# A nanobody against a phosphopantetheine-binding protein

## The starting design

We begin with a nanobody modelled against a phosphopantetheine-binding protein from Eubacteriales. Every structure and every change in binding here comes from computation, not experiment.

The target: MSETEKRVKDIWSEVFHTSDIALTDNFFEIGGDSIKGMQIITKLNQQLSFIEVTDFFEYQTIADIAAKIDQDYSWRE

The starting nanobody: QVQLQESGGGLVQAGGSLRLSCAASGSISSFPLMDWDRQAPGKQRELVATIRSSGRTYYADSVKGRFTISRDNAKNTVYLQMNSLKPEDTAVYYCNALELDSLGLPVGYWGQGTQVTVSS

Predicted complex (target, then binder):
């Protein structure tokens, strides 16, 4: 599990109120909706230098989101 | 700012159909995500269906094949077509939405809910 995957998993765990989330679990299949999506994006925006949120709805797993973050973004210090 | 209002709920016999509407007070064409949740008495609120701005959808297993989510951007309305209704579909149904503002910041919207009651 990469450092980015650990950080994204921590955010999802806070929003879904469980740490029992696999890196390949689909956001919608585990009960994700517009409100949980808002909460995740808000938390990511607090930690990333820049975010283009439309990309995150095309990346529905922790692993896919983390790969996108590593490709196009950076974490704030 | 956008307001969401659900309608179309009511009492229906098992096996019947209802169409729920979620009317938005403004444009929904750029909203990346809109969804229907439901909450039955004494139960946790659960996801029913989602639709993305691309038109891609997701359905909970309990409603798959029976319910259809759709959106009409010209009418600023999201629908939930509910067919083959069962008593266990009895709940308050909520419309939710996610918008991104001009800075890319998330804004969430939700309605007050509409009651669906399915009798045997």
């Amino acid at each position: 599990m990469s450092e980015t995957e650990k950080r994204v998993k921590d955010i999802w765990s806070e929003v879904f109120h469980t740490s029992d989330i696999a890196l390949t679990d689909n956001f919608f299949e585990i009960g994700g909706d517009s409100i949980k999506g808002m909460q995740i994006i808000t938390k990511l925006n607090q930690q990333l230098s820049f975010i283009e949120v439309t990309d995150f709805f095309e990346y529905q797993t922790i692993a896919d989101i983390a790969a996108k973050i590593d490709q196009d973004y950076s974490w704030r210090e | 700012q956008v307001q969401l209002q659900e309608s179309g709920g009511g009492l229906v016999q098992a096996g019947g159909s209802l169409r729920l509407s979620c009317a938005a007070s403004g444009s929904i064409s750029s909203f990346p995500l809109m969804d229907w949740d439901r909450q039955a008495p004494g139960k946790q609120r659960e996801l029913v269906a989602t639709i993305r701005s691309s038109g891609r959808t997701y359905y909970a297993d309990s409603v798959k094949g029976r319910f259809t989510i759709s959106r009409d951007n010209a009418k600023n309305t999201v629908y939930l077509q509910m067919n083959s209704l069962k008593p266990e579909d009895t709940a308050v149904y909520y419309c939710n939405a996610l918008e991104l503002d001009s800075l890319g910041l998330p804004v969430g919207y939700w309605g007050q809910g509409t009651q669906v009651t399915v009798s045997s």

Numbering runs sequentially along each chain, with no antibody scheme.

The binder sits on a largely helical surface. Its Leu33, in CDR1, and Leu98, in CDR3, both pack against target Ser34 and Phe57. Binder Asp35 hydrogen-bonds to Ser34, though it and Asp37 lie near the like-charged target Asp33. CDR2 covers target Phe28 and forms salt bridges to Glu58, while CDR3 reaches target Ile35, Met38, Ile41, Thr42 and Val53.

Each mutant is compared with its parent, the best design so far.

## R56F

Put simply, R56F is predicted to make this binder stick far less tightly. In the parent, Arg56 of CDR2 forms a salt bridge with target Glu58. Phenylalanine cannot do that and may be ill suited to this polar edge. The mutant has no reliable pose to inspect, and we keep the parent.

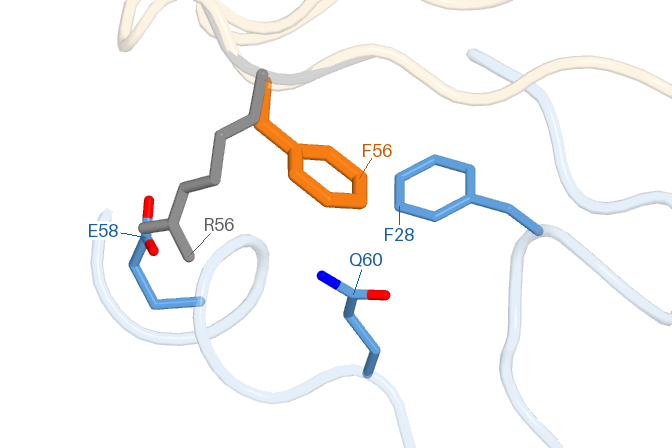
R56F on the parent's pose near target Phe28, Glu58 and Gln60, with the old side chain gray, the new one orange and target residues blue. Throughout, dashed lines are the polar contacts of just the one model drawn; the discussion ignores those that don't recur across predictions.

## T50S and A97R

The binder is altered by T50S and A97R, and its predicted grip loosens sharply. Thr50 in CDR2 packs against target Phe28, while Ala97 in CDR3 only grazes Ser34. Serine gives up a methyl group, and arginine adds bulk and charge. Either could explain why no convincing pose emerges, and neither is kept.

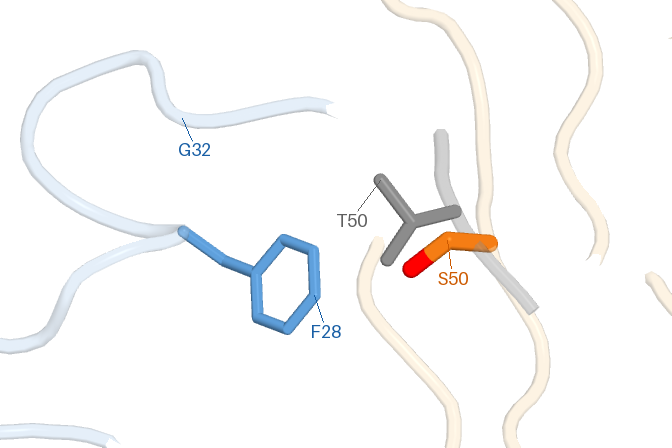
T50S beside target Phe28 and Gly32.

## A97P

A97P may render the binder far less potent than the parent, by prediction. Again there is no dependable pose. Alanine's light touch on target Ser34 seems little to lose, so perhaps proline, which restricts the backbone and lacks an amide hydrogen, distorts the base of CDR3. Ala97 stays.

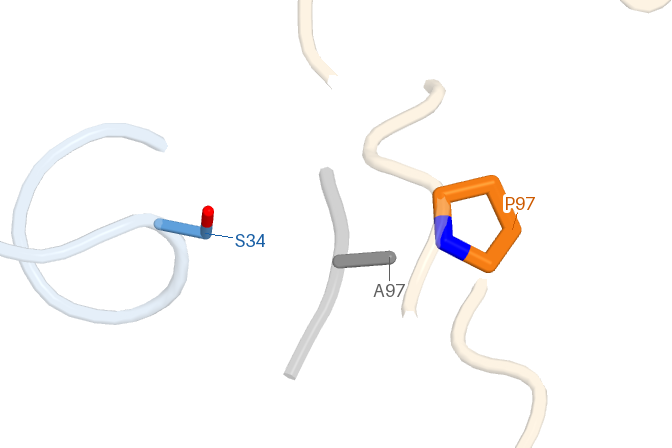
A97P beside target Ser34.

## L33F, D35K, Y58F and P106D

Together, L33F, D35K, Y58F and P106D make the binder stick much less tightly in the model. All four positions touch the target: Leu33 at Phe28, Ser34 and Phe57, Asp35 at Asp33 and Ser34, Tyr58 at Phe28 and Glu29, and Pro106 at Met38, Ile41 and Thr42.

Lysine might seem a good partner for target Asp33, but it replaces a side chain that hydrogen-bonds to Ser34. Meanwhile, P106D brings charge to a mostly hydrophobic patch. With four changes and no trustworthy pose, we cannot assign blame, and the parent stands.

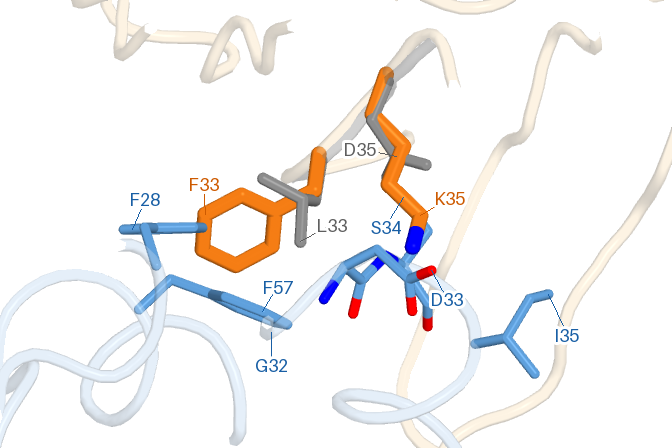
L33F and D35K on the parent's pose, among target Phe28, Asp33, Ser34, Ile35 and Phe57.

## R52D and L100F

With R52D and L100F, the predicted grip stays about as it was. In CDR2, Arg52 packs on target Phe28, hydrogen-bonds to the Phe57 backbone and pairs with Glu58. Aspartate simply rests against Phe57. In CDR3, Phe100 keeps leucine's contact with target Val53 and adds Met38.

The pose also shifts. Binder Leu33 leaves Phe28 for Met38 and Val53, Thr50 gains Phe57, and Asp35 moves away from target Asp33. Gains and losses may cancel, and the parent is retained.

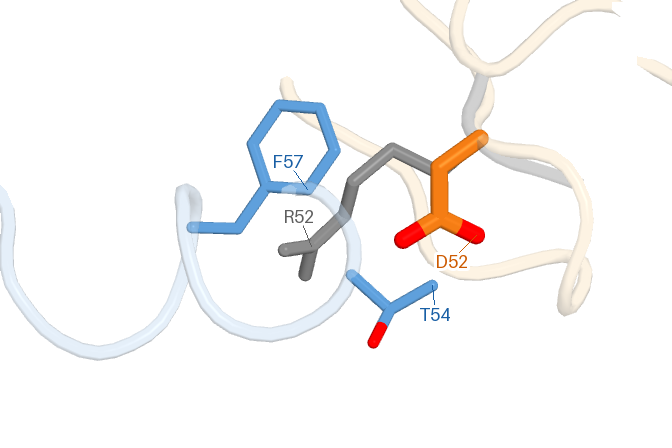
R52D near target Thr54 and Phe57, with the parent overlaid on the mutant's pose.

## P32Y and R52F

P32Y and R52F render the binder more potent than the parent, according to the prediction. Pro32 in CDR1 scarcely reaches target Phe57, whereas tyrosine lies against Val53, Thr54 and Phe57. Phe52 gives up arginine's polar contacts and packs on both Phe28 and Phe57. Elsewhere, binder Leu47 gains contact with target Asp33, and Pro106 with Val53.

Notice that Arg56 loses its salt bridge too, so that bridge alone probably doesn't explain R56F. Aromatic rings plausibly suit this hydrophobic surface, though we cannot divide the credit between them. This mutant becomes the parent.

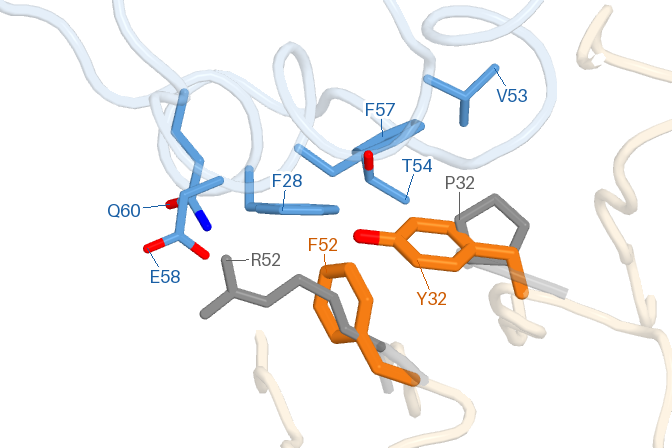
P32Y and R52F near target Phe28, Val53, Thr54 and Phe57.

## L33V

Put simply, L33V is expected to make the binder stick far less tightly. Leu33 lies centrally, against target Phe28, Ser34 and Phe57. Valine is also hydrophobic, but it is shorter and branches nearer the backbone, so it may not fit the same space. No reliable pose is found, and leucine stays.

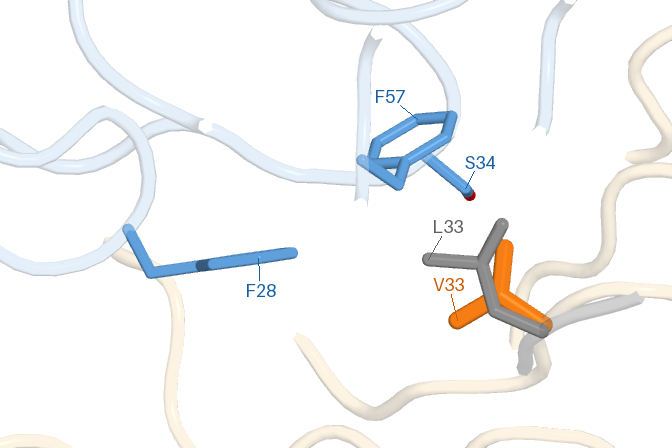
L33V on the parent's pose, facing target Phe28, Ser34 and Phe57.

## L33F and N96E

The binder is altered by L33F and N96E, and its computed grip is greatly loosened. Phenylalanine may crowd leucine's space between target Phe28, Ser34 and Phe57. In CDR3, Asn96 packs on target Ile35, and glutamate would bring another negative charge toward Asp33. Without a credible pose, both explanations remain possible. We keep the parent.

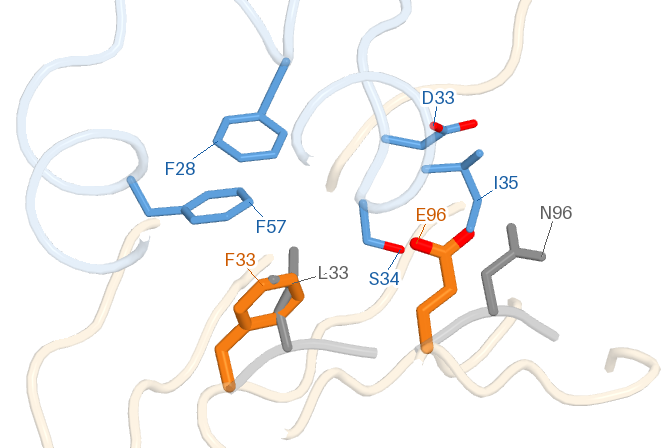
L33F and N96E near target Phe28, Asp33, Ser34, Ile35 and Phe57.

## S30I and V107W

S30I and V107W leave the binder about as potent as the parent in the prediction. Position 30 in CDR1 has no lasting target contact before or after. In CDR3, Val107 brushes target Met38, and tryptophan makes no steady contact. Binder Tyr32, Leu33 and Pro106 lose their contacts with Val53, Phe28 and Ile41, respectively, at no apparent cost. The pair is set aside.

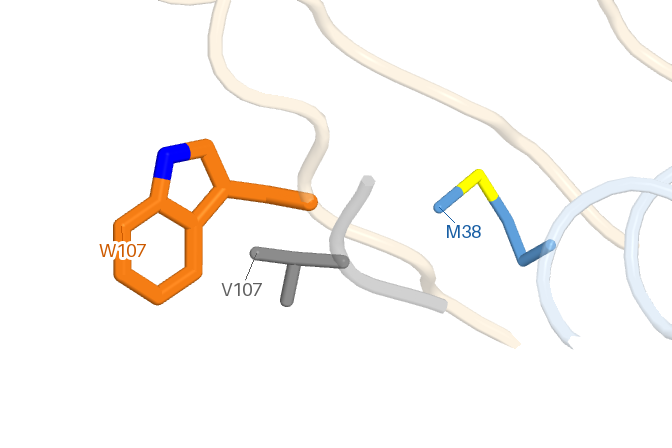
V107W near target Met38.

## A97Q

A97Q is predicted to make the binder stick less tightly. Alanine lightly touches target Ser34 and Ile35. Glutamine holds neither contact, and binder Leu33 comes off Phe28. Taken with the arginine and proline mutants, this suggests that position 97 needs a small residue that leaves the backbone undisturbed. Alanine remains.

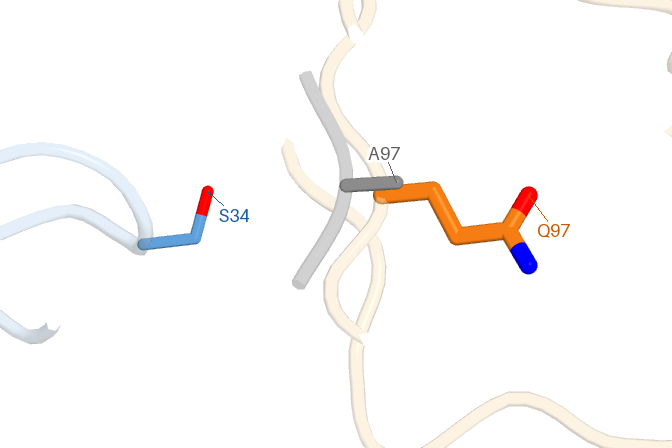
A97Q beside target Ser34.

## L100I

The binder is altered by L100I, and its predicted grip tightens. Both side chains pack against target Val53, so the contacts don't explain the gain. Isoleucine's branching may fit that hydrophobic spot better, or steady CDR3. We carry it forward in the new parent.

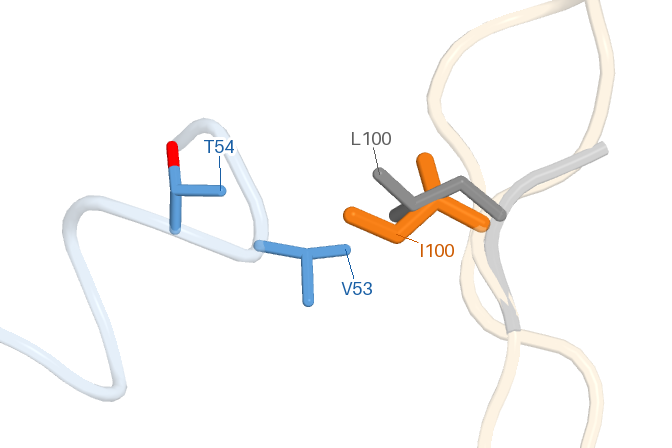
L100I beside target Val53 and Thr54.

## Y58Q, N96Y, I100K and Y109I

Y58Q, N96Y, I100K and Y109I are predicted to render the binder far less potent. They remove the Tyr58 ring from target Phe28 and Glu29, and put a charge where Ile100 meets Val53. They also change both Asn96, which packs on target Ile35, and Tyr109, which skims it. The model settles on no pose and the causes cannot be separated, so the parent stays.

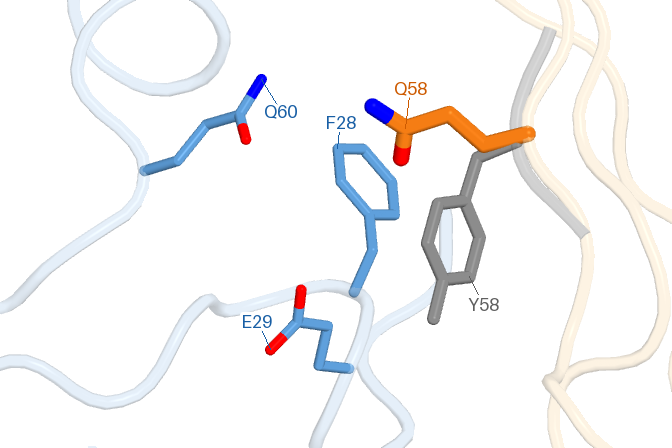
Y58Q on the parent's pose, near target Phe28, Glu29 and Gln60.

## V107W

On its own, V107W leaves the binder sticking much as before in the model. Tryptophan, like valine, only brushes target Met38. A bigger hydrophobic side chain seems to add little when it finds no more surface to cover. The parent is unchanged.

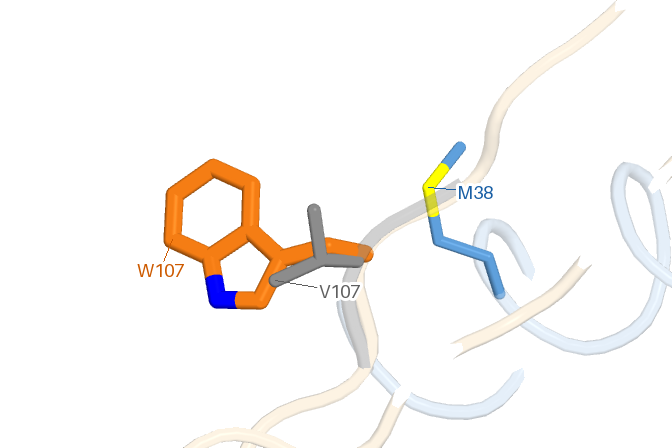
V107W beside target Met38.

## S102D

With S102D, the computed grip is essentially unchanged. Neither serine nor aspartate at this CDR3 position makes steady contact with the target, so the new charge probably just meets solvent. We keep serine.

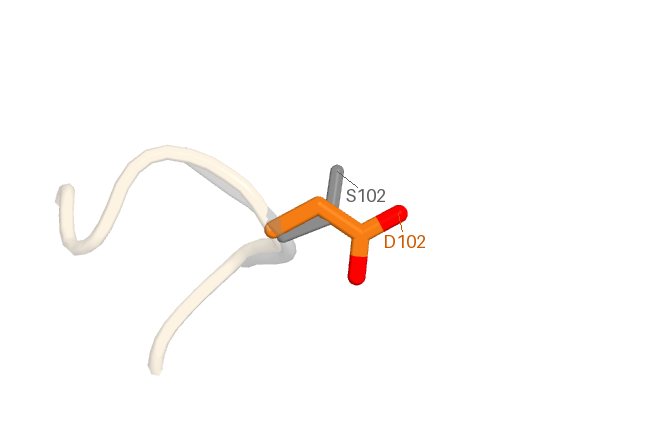
S102D, with no target residue close enough to be drawn.

## F52T

F52T may render the binder much less potent, the prediction says. Phe52 spans target Phe28 and Phe57, and threonine holds neither. Binder Tyr32 also loses Val53, Leu47 loses Phe28, and Asp37 stops packing on target Asp33, while Leu105 picks up target Phe50.

This mutant isolates position 52 and suggests that its ring supports the surrounding interface. Aspartate was tolerated here earlier, but with a different parent, a second mutation and a shifted pose. Phenylalanine stays.

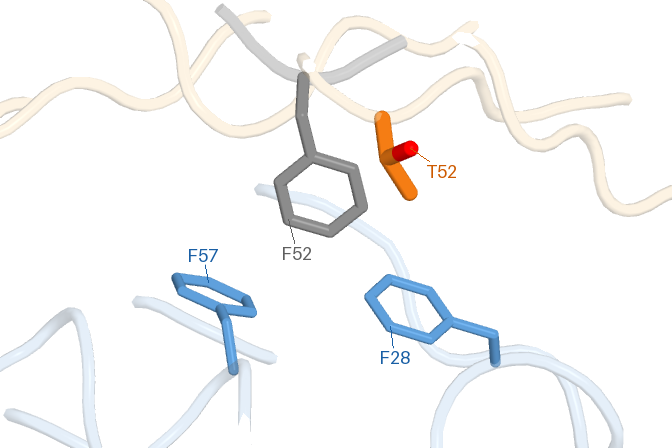
F52T facing target Phe28 and Phe57.

## S30I, F31L, T57A and V107W

Put simply, S30I, F31L, T57A and V107W are predicted to make the binder stick more tightly. Yet binder positions 30 and 31 in CDR1 and 57 in CDR2 have no steady target contact before or after, and Trp107, like valine, just grazes Met38.

What does change is that Leu33 regains a backbone hydrogen bond to target Ser34, seen in the starting design. The effect may be indirect, through loop shape. S30I and V107W were neutral earlier, but that doesn't tell us which mutation matters here. All four go forward.

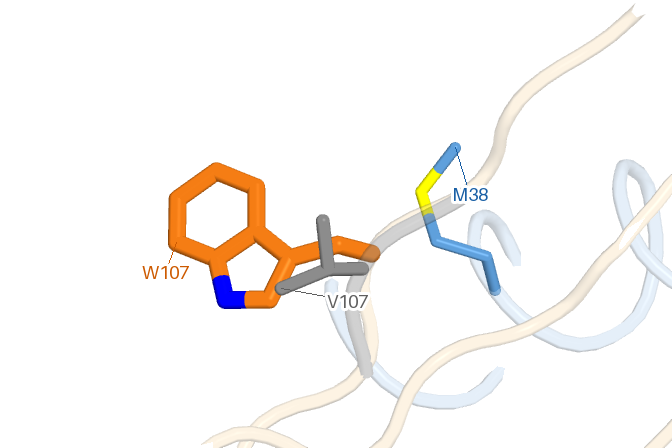
V107W near target Met38 in this mutant.

## F52W and L98F

The binder is altered by F52W and L98F, and its predicted grip loosens drastically. Phe52 packs on target Phe28 and Phe57, and Leu98 on Ser34, Met38 and Phe57. Both replacements are larger and may overfill the space around Phe57, though no reliable pose is available to show it. We keep the parent.

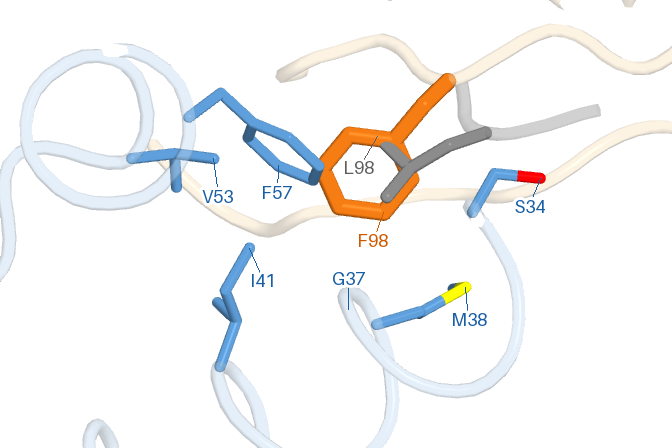
L98F among target Ser34, Gly37, Met38, Ile41, Val53 and Phe57.

## What this target wants

The best design overall carries S30I, F31L, P32Y, R52F, T57A, L100I and V107W. It is predicted to bind far better than the starting nanobody, with a confidently modelled interface.

Its sequence: QVQLQESGGGLVQAGGSLRLSCAASGSISILYLMDWDRQAPGKQRELVATIFSSGRAYYADSVKGRFTISRDNAKNTVYLQMNSLKPEDTAVYYCNALEIDSLGLPWGYWGQGTQVTVSS

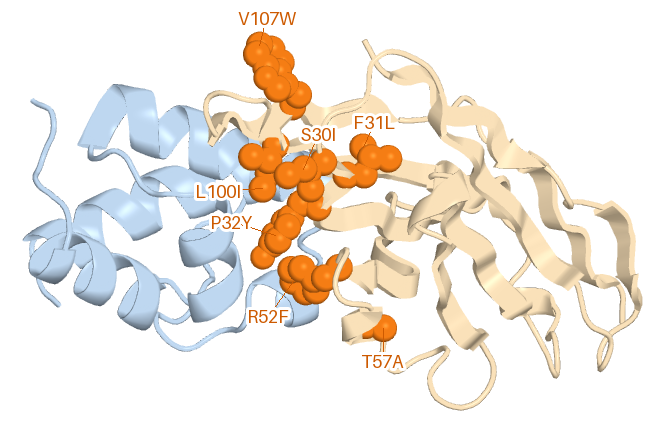
The final complex, with the target pale blue, the binder pale orange and side chains that differ from the start as orange spheres.

The predictions favor closely fitted hydrophobic cover of target Phe28, Phe57, Val53 and Met38. That means aromatic rings at binder positions 32 and 52, leucines at 33 and 98, and isoleucine at 100. The favored design also keeps Asp35 and the Leu33 backbone hydrogen-bonded to target Ser34, despite nearby Asp33. Around this centre, binder Leu47, Thr50 and Tyr58 meet Phe28, Asn96 and Trp110 meet Ile35, and Pro106 meets Met38, Ile41 and Val53.

The predictions argue against resizing Leu33, shrinking Phe52 in this pose, replacing Ala97 with something long or rigid, and putting phenylalanine at 56. More tentatively, since those mutations came in groups, they discourage extra bulk at 52 and 98 and charge at 96, 100 and 106. Positions 102 and 107 appear more forgiving, and the target's Glu58 needs no salt bridge once the hydrophobic surface beside it is well covered.